Biochemist: The target is a YffH/AdpP family nudix-type nucleoside diphosphatase, or possibly one domain of it: MDFEEKTIKRQKIYKGNITEYEVFTVELPNGQEASREIVWHGDAAGVLAFKDDKLICVKQYRKPIERLSIELPCGLIEEGETADQAALRELEEETGYRALDLNYVTEFYNSPGFTNEKLYLYESEDLTQVEEPLDQDPDEFIEVVKLSYDQAWDLVDQGLINDSKTIFALYYWQLKLAKGD

The starting design is a 64-residue minibinder: SVLTPEERERYQRRLERLAYVMNPEKRARARKLAKEFEEEAGGKMTAEEYEELLEKVRKIAKEK

In silico complex, binder last:
């Protein structure tokens, strides 16, 4: 049994600039009907960017959790971009660092229980700082934060690093450091 | 300045995080260094002394 839920009907509730919300009526494998609340979302790309043995992160306000959050640089993949092109662009836009090489790390769905957003992660240890930043938008408020391994974990303990991609990155980093023995 | 128990525990956790990525030889060296810092501080390390210790422990962790 593949557990497929066949679409009976779908209703568009809201279409915004970033997301589209729909409610589906589906047929369950047992023939009963159920409701599925789905947020359609574009894919994103982020970077584990290392400089001088520190992870380059960004600090910004996140309206859904109503607090400051320290996270990997990350943003939407634009039309006509590949995921690695988006990762490289977002790193430069948010931090002023340009990666000279990017290596693929992984990809995953962020919350497949209600959204199709997929995140692509890359890493780089070969960064240069650009003198002419790509964007200066007066309504964007982002602070660059450079973290040693132990500083990053301290921020997890304080709840300032609290998103899945960044916590994944810290465990990935832990594995990399432990293998170097 | 005098650390609260909570602040001291956070520094200890940072040291423990670095230990996770060290082999036994590096861990032994880091423990010895931490002991020397504690003895020199009379058992009450300041934030500045912890930050100095952490910097030295990071260097041990980076050794090839």
């Amino acid at each position: 049994m593949d557990f497929e839920e066949k679409t009976i009907k779908r209703q568009k509730i809201y279409k915004g600039n970033i997301t589209e919300y729909e409610v589906f009526t589906v047929e369950l494998p047992n023939g009963q009907e159920a409701s599925r609340e789905i947020v359609w979302h574009g894919d994103a790309a982020g970077v584990l960017a290392f400089k001088d043995d520190k992870l380059i992160c960004v600090k910004q306000y996140r309206k859904p959790i109503e607090r400051l959050s320290i996270e990997l640089p990350c943003g939407l993949i634009e039309e006509g971009e590949t995921a690695d092109q988006a990762a490289l662009r977002e790193l430069e836009e948010e931090t002023g660092y340009r990666a000279l090489d990017l290596n693929y790390v992984t990809e995953f769905y962020n919350s497949p229980g209600f959204t199709n957003e997929k995140l692509y992660l890359y890493e780089s240890e070969d960064l240069t700082q650009v003198e002419e930043p790509l964007d200066q938008d007066p309504d964007e408020f982002i602070e660059v934060v450079k973290l040693s391994y132990d500083q990053a974990w301290d921020l997890v303990d304080q709840g300032l690093i609290n998103d899945s991609k960044t916590i994944f990155a810290l465990y990935y980093w832990q594995l990399k450091l432990a293998k170097g023995d | 300045s005098v650390l609260t128990p909570e602040e001291r525990e956070r520094y200890q956790r940072r040291l423990e995080r670095l230990a996770y990525v060290m082999n036994p030889e590096k861990r032994a060296r880091a423990r010895k260094l931490a002991k020397e810092f504690e003895e020199e501080a009379g058992g009450k390390m300041t934030a500045e002394e912890y930050e100095e210790l952490l910097e030295k422990v990071r260097k041990i962790a980076k050794e090839k």

Where do they meet?

Structural biologist: The structures and binding changes I describe are all computed, not measured. The site is a largely helical, acidic surface. The target's D150, D154 and D157 face R10, R13, R14 and R17 on binder helix 1, while its Y149, Q174, L177 and A178 surround the binder's V21. Binder helices 2 and 3 add salt bridges. We compare each variant with the template, the best design so far.

Biochemist: Does the E40A variant outperform the starting design in binding the target?

Structural biologist: No, predicted performance is on par, so the template stays. Neither glutamate nor alanine at this helix 2 position makes steady contact with the target, which probably explains the indifference.

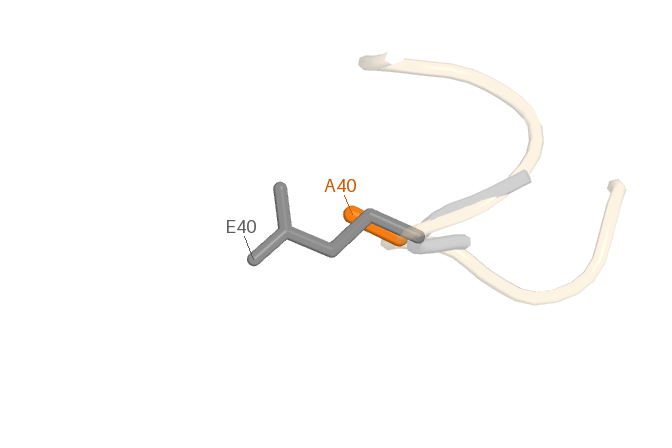
E40A, with the old side chain gray and the new one orange; target residues, blue in these close-ups, are too distant to appear here. These views use one predicted model apiece and draw its polar contacts as dashes; the description keeps to bonds found in a majority of the models.

Biochemist: How does L18K affect the favourability of binding?

Structural biologist: It drops sharply in the prediction. L18, on helix 1, rests against the target's D150, but with lysine the binder has no reliable placement. A positive charge beside an aspartate sounds attractive, yet this spot may need leucine's hydrophobic bulk.

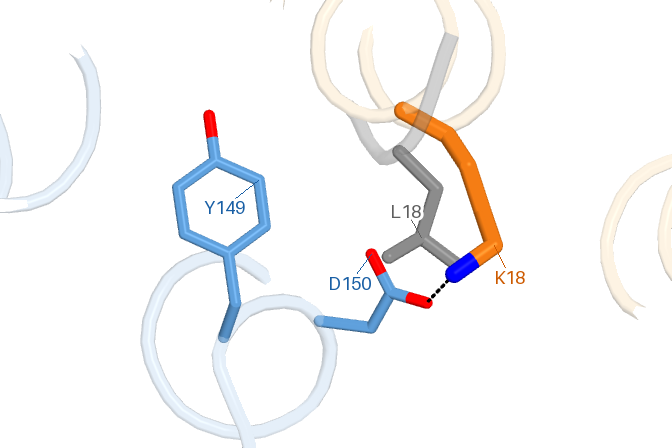
L18K beside the target's Y149 and D150.

Biochemist: In which direction do R14K and R17Y together push binding?

Structural biologist: Far downward, as modelled. R14 lies against the target's D150 and D154, forming a salt bridge with D150. R17 lies on the target's W153 and pairs with D157. The variant's docking is uncertain. Lysine lacks arginine's broad hydrogen-bonding head and tyrosine lacks its charge, so either could be responsible.

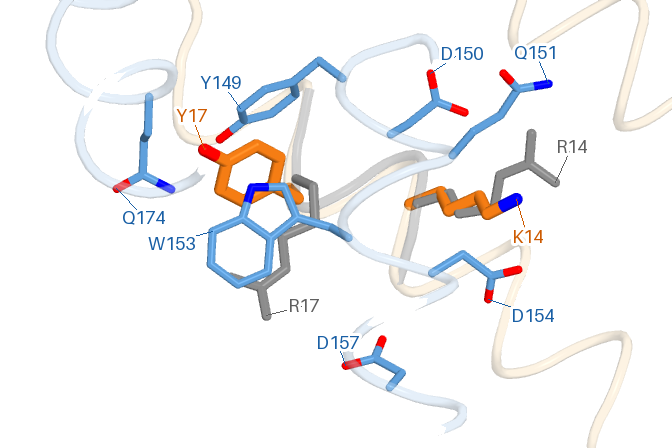
R14K and R17Y overlaid on the template's pose, near target residues including D150, W153, D154 and D157.

Biochemist: Does R10Q with V21R outperform the template?

Structural biologist: No, it is predicted to underperform badly, with no dependable binding position. Glutamine cannot reproduce R10's salt bridge to the target's D154, and arginine brings a long, charged side chain into V21's largely nonpolar niche. Their effects can't be separated.

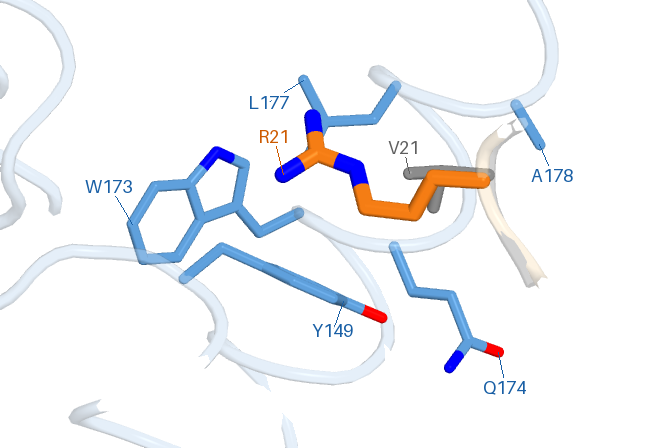
V21R overlaid on the template's pose, among the target's Y149, W173, Q174, L177 and A178.

Biochemist: What happens to the favourability of binding with R10A and K26F?

Structural biologist: The computed favourability goes down, and the placement becomes doubtful. R10 pairs with the target's D154 and touches Q158, while K26, on helix 2, pairs with its D181. Both positive charges disappear, plausibly weakening attraction to this acidic surface.

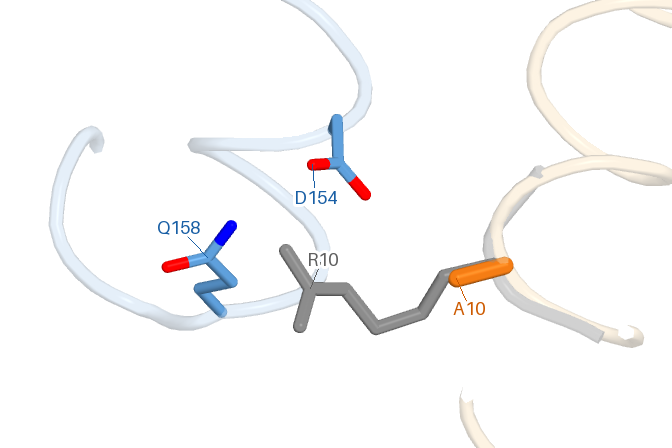
R10A with the target's D154 and Q158.

Biochemist: Which way do V21W and L54S push binding?

Structural biologist: Steeply downward in the prediction, without a settled pose. Tryptophan may be too large for valine's niche. L54, on helix 3, only grazes the target's D150, but serine might deprive the binder's own fold of hydrophobic support.

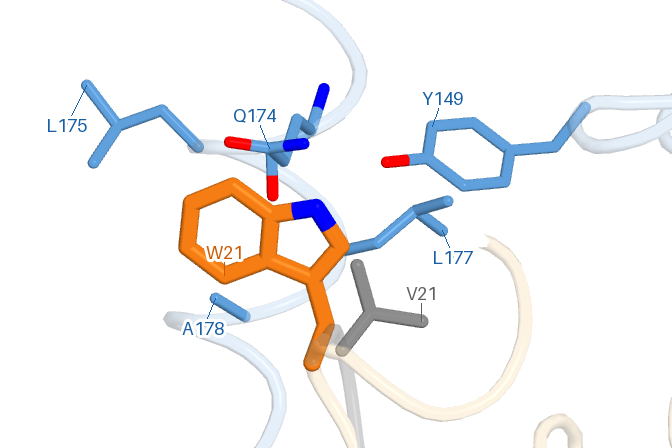
V21W overlaid on the template's pose, near the target's Y149, Q174, L175, L177 and A178.

Biochemist: Does the variant with F37Y and K62L outperform the template?

Structural biologist: Yes, it is predicted to, and it becomes the new template. Position 37, on helix 2, has no stable target contact before or after. On helix 3, K62's salt bridge to the target's D53 gives way to leucine packing against that residue. Perhaps packing suits this spot better than charge, although F37Y could contribute indirectly.

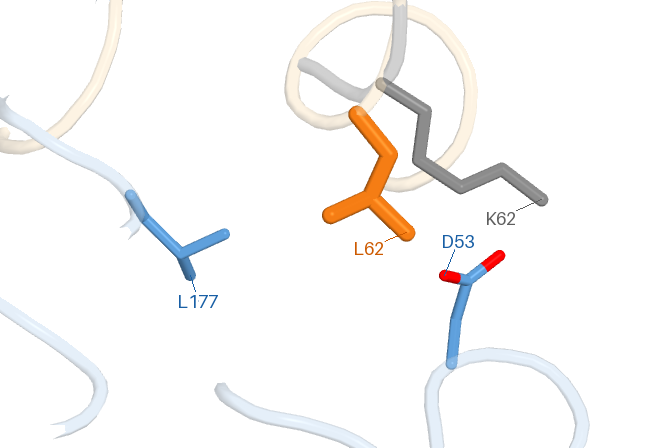
K62L near the target's D53 and L177.

Biochemist: How is favourability affected by R8E with V21I?

Structural biologist: It falls a long way in the model, and the binding position is unclear. Isoleucine is only a methylene larger than valine, so the niche beside the target's Y149 and L177 may be tight. However, although R8 has no lasting target contact, reversing its charge could also disfavour approach to an acidic site.

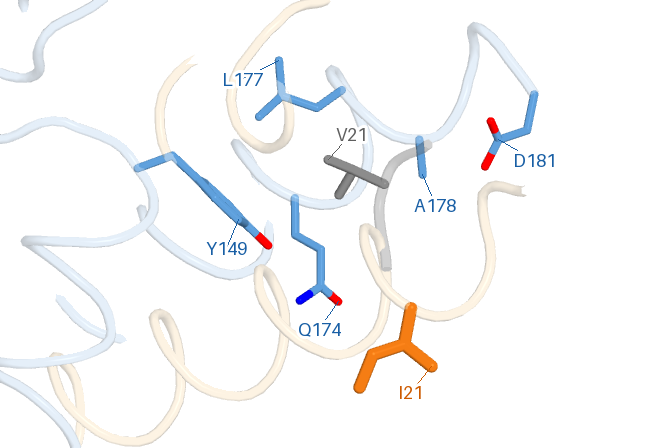
V21I overlaid on the template's pose, with the target's Y149, Q174, L177, A178 and D181.

Biochemist: In which direction do Y20F and L54Y move binding?

Structural biologist: Strongly downward, by prediction, with no convincing docking. In the template, Y20 on helix 1 leans on the target's Q174, and phenylalanine removes just its hydroxyl. Tyrosine at 54 adds bulk near the target's D150 and might crowd the binder's helices. The contacts don't identify the cause.

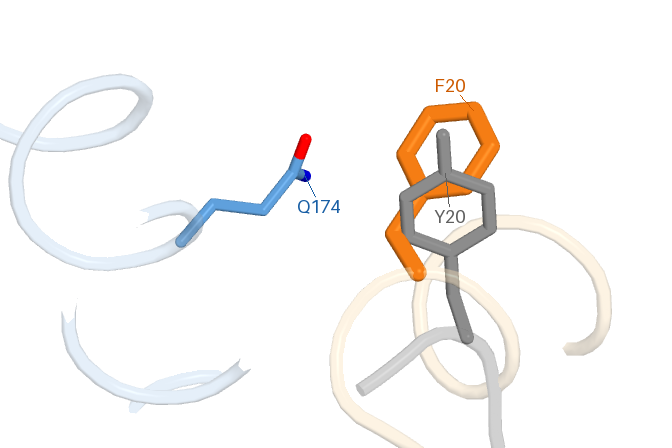
Y20F next to the target's Q174.

Biochemist: Does R17I outperform the template?

Structural biologist: No, it is expected to bind far more weakly, and its placement is unreliable. Arginine can lie along the target's W153 while reaching D157 with its charged end. Short, branched isoleucine offers neither that reach nor the charge.

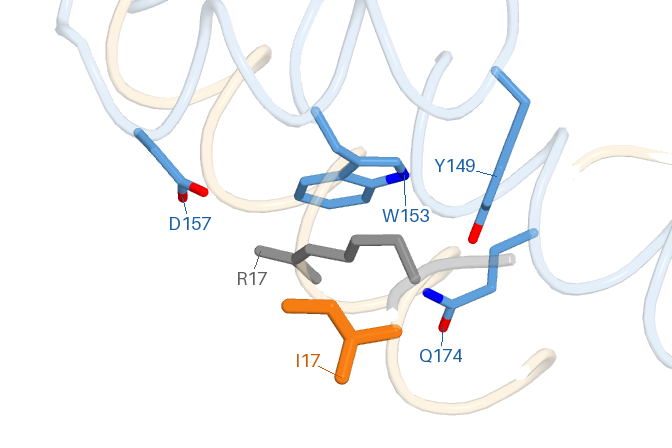
R17I overlaid on the template's pose, facing the target's Y149, W153, D157 and Q174.

Biochemist: And how does R17M affect favourability?

Structural biologist: Predicted favourability drops heavily, again without a trustworthy pose. Methionine is longer and more flexible than isoleucine, so a hydrophobic chain alone seems insufficient. Arginine's flat, cationic head probably suits the neighbouring tryptophan and aspartate.

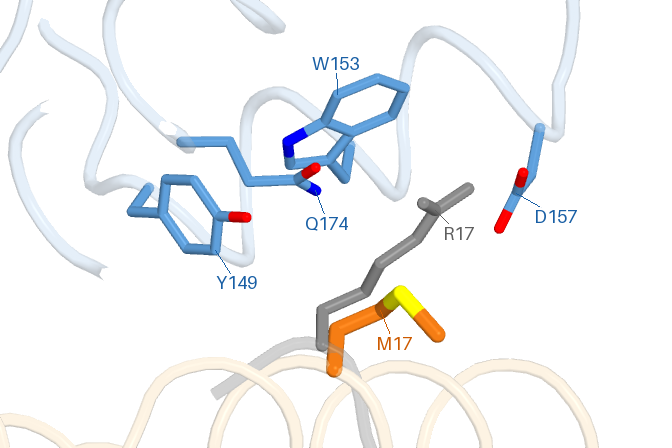
R17M overlaid on the template's pose, near the target's Y149, W153, D157 and Q174.

Biochemist: Where do R10S and L54Q take binding?

Structural biologist: Far downward in the prediction, leaving the docking unresolved. Serine gives up R10's charge and its reach toward the target's D154 and Q158, while glutamine makes position 54 polar. Every variant changing either position has lost ground, but always with a second substitution present.

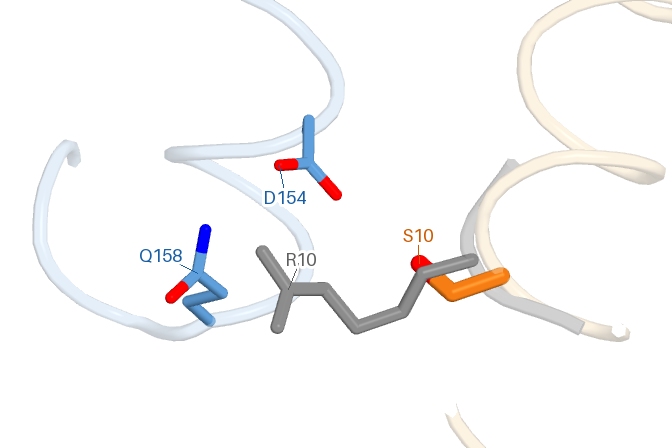
R10S beside the target's D154 and Q158.

Biochemist: Does Y20A with R31A outperform the template?

Structural biologist: Yes, in the prediction it does, and both substitutions carry forward. Alanine at 20 gives up the contact with the target's Q174, and position 31, on helix 2, has no consistent target contact either way. R17's salt bridge to the target's D157 also disappears, so that bond can't be arginine's whole value there. Alanine favours helices, which may help, but the contacts don't explain the gain.

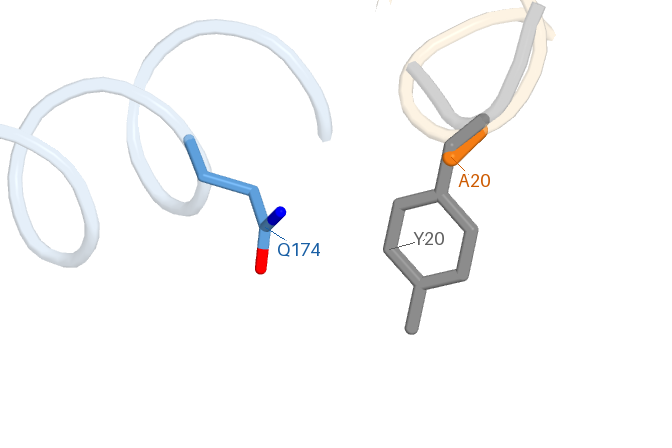
Y20A with the target's Q174.

Biochemist: What does L62Y do to the favourability of binding?

Structural biologist: Computed favourability goes up, making this the template. Leucine packs only against the target's D53. Tyrosine also lies against its Y149 and L177, and hydrogen-bonds to the backbone of D53 and Y149. The ring appears to fill more space while the hydroxyl anchors it. R17's salt bridge to the target's D157 returns too.

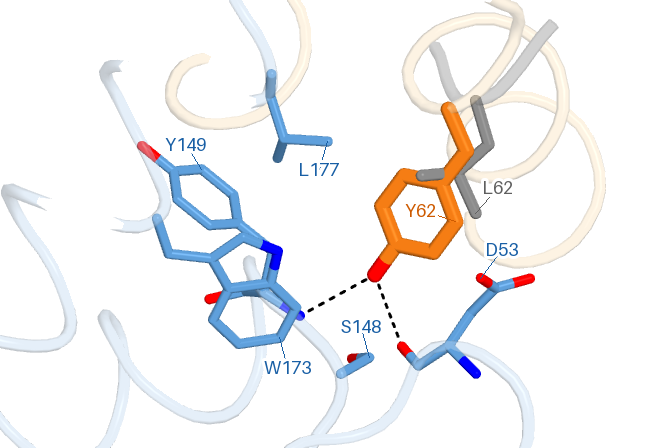
L62Y among the target's D53, S148, Y149, W173 and L177.

Biochemist: In which direction does R14I push binding?

Structural biologist: Sharply downward, as predicted, so the template stays. Isoleucine still touches the target's D150 and D154, but the salt bridge to D150 is gone. Elsewhere, the binder's R58 and Y62 gain contacts around the target's D150 and S148. Meanwhile R10 loses the target's Q158, V21 loses A178, and R58 loses its hydrogen bond to S148. Packing apparently cannot replace charge between these aspartates.

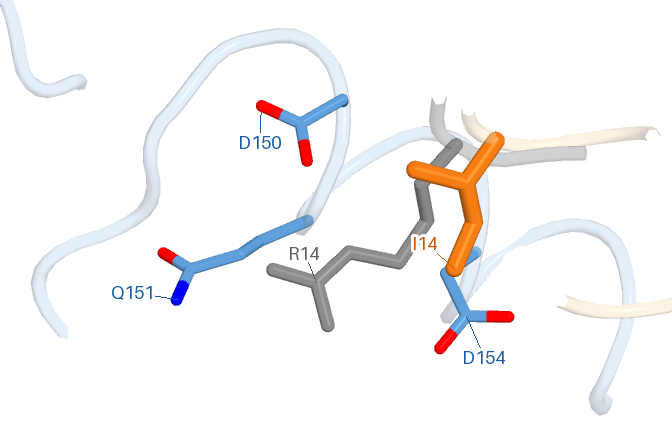
R14I with the target's D150, Q151 and D154.

Biochemist: Which design is best overall?

Structural biologist: The one carrying Y20A, R31A, F37Y and K62Y. Its predicted binding is far better than the starting design's, and its interface is modelled with confidence: SVLTPEERERYQRRLERLAAVMNPEKRARAAKLAKEYEEEAGGKMTAEEYEELLEKVRKIAYEK

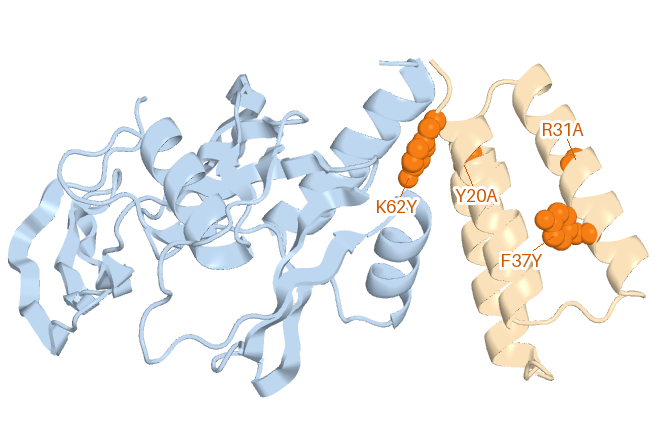
The final complex, with the target pale blue, the binder pale orange and side chains that differ from the start as orange spheres.

Biochemist: So what does this target want from a binder?

Structural biologist: The predictions favour arginines along helix 1 facing the target's D150, D154 and D157. Single substitutions support R14 and R17, evidence for R10 comes from paired changes, and R13 is untested. They also favour leucine at 18 and tyrosine at 62, where it combines packing with backbone hydrogen bonds. R58, paired with the target's D150, and K64, contacting its D181, complete the modelled interface but are also untested.

Valine at 21 and leucine at 54 look worth keeping, though neither is changed alone, and position 20 needs no aromatic ring. The predictions argue against hydrophobic replacements for R14 or R17, lysine at 18 and, more tentatively, extra bulk at 21.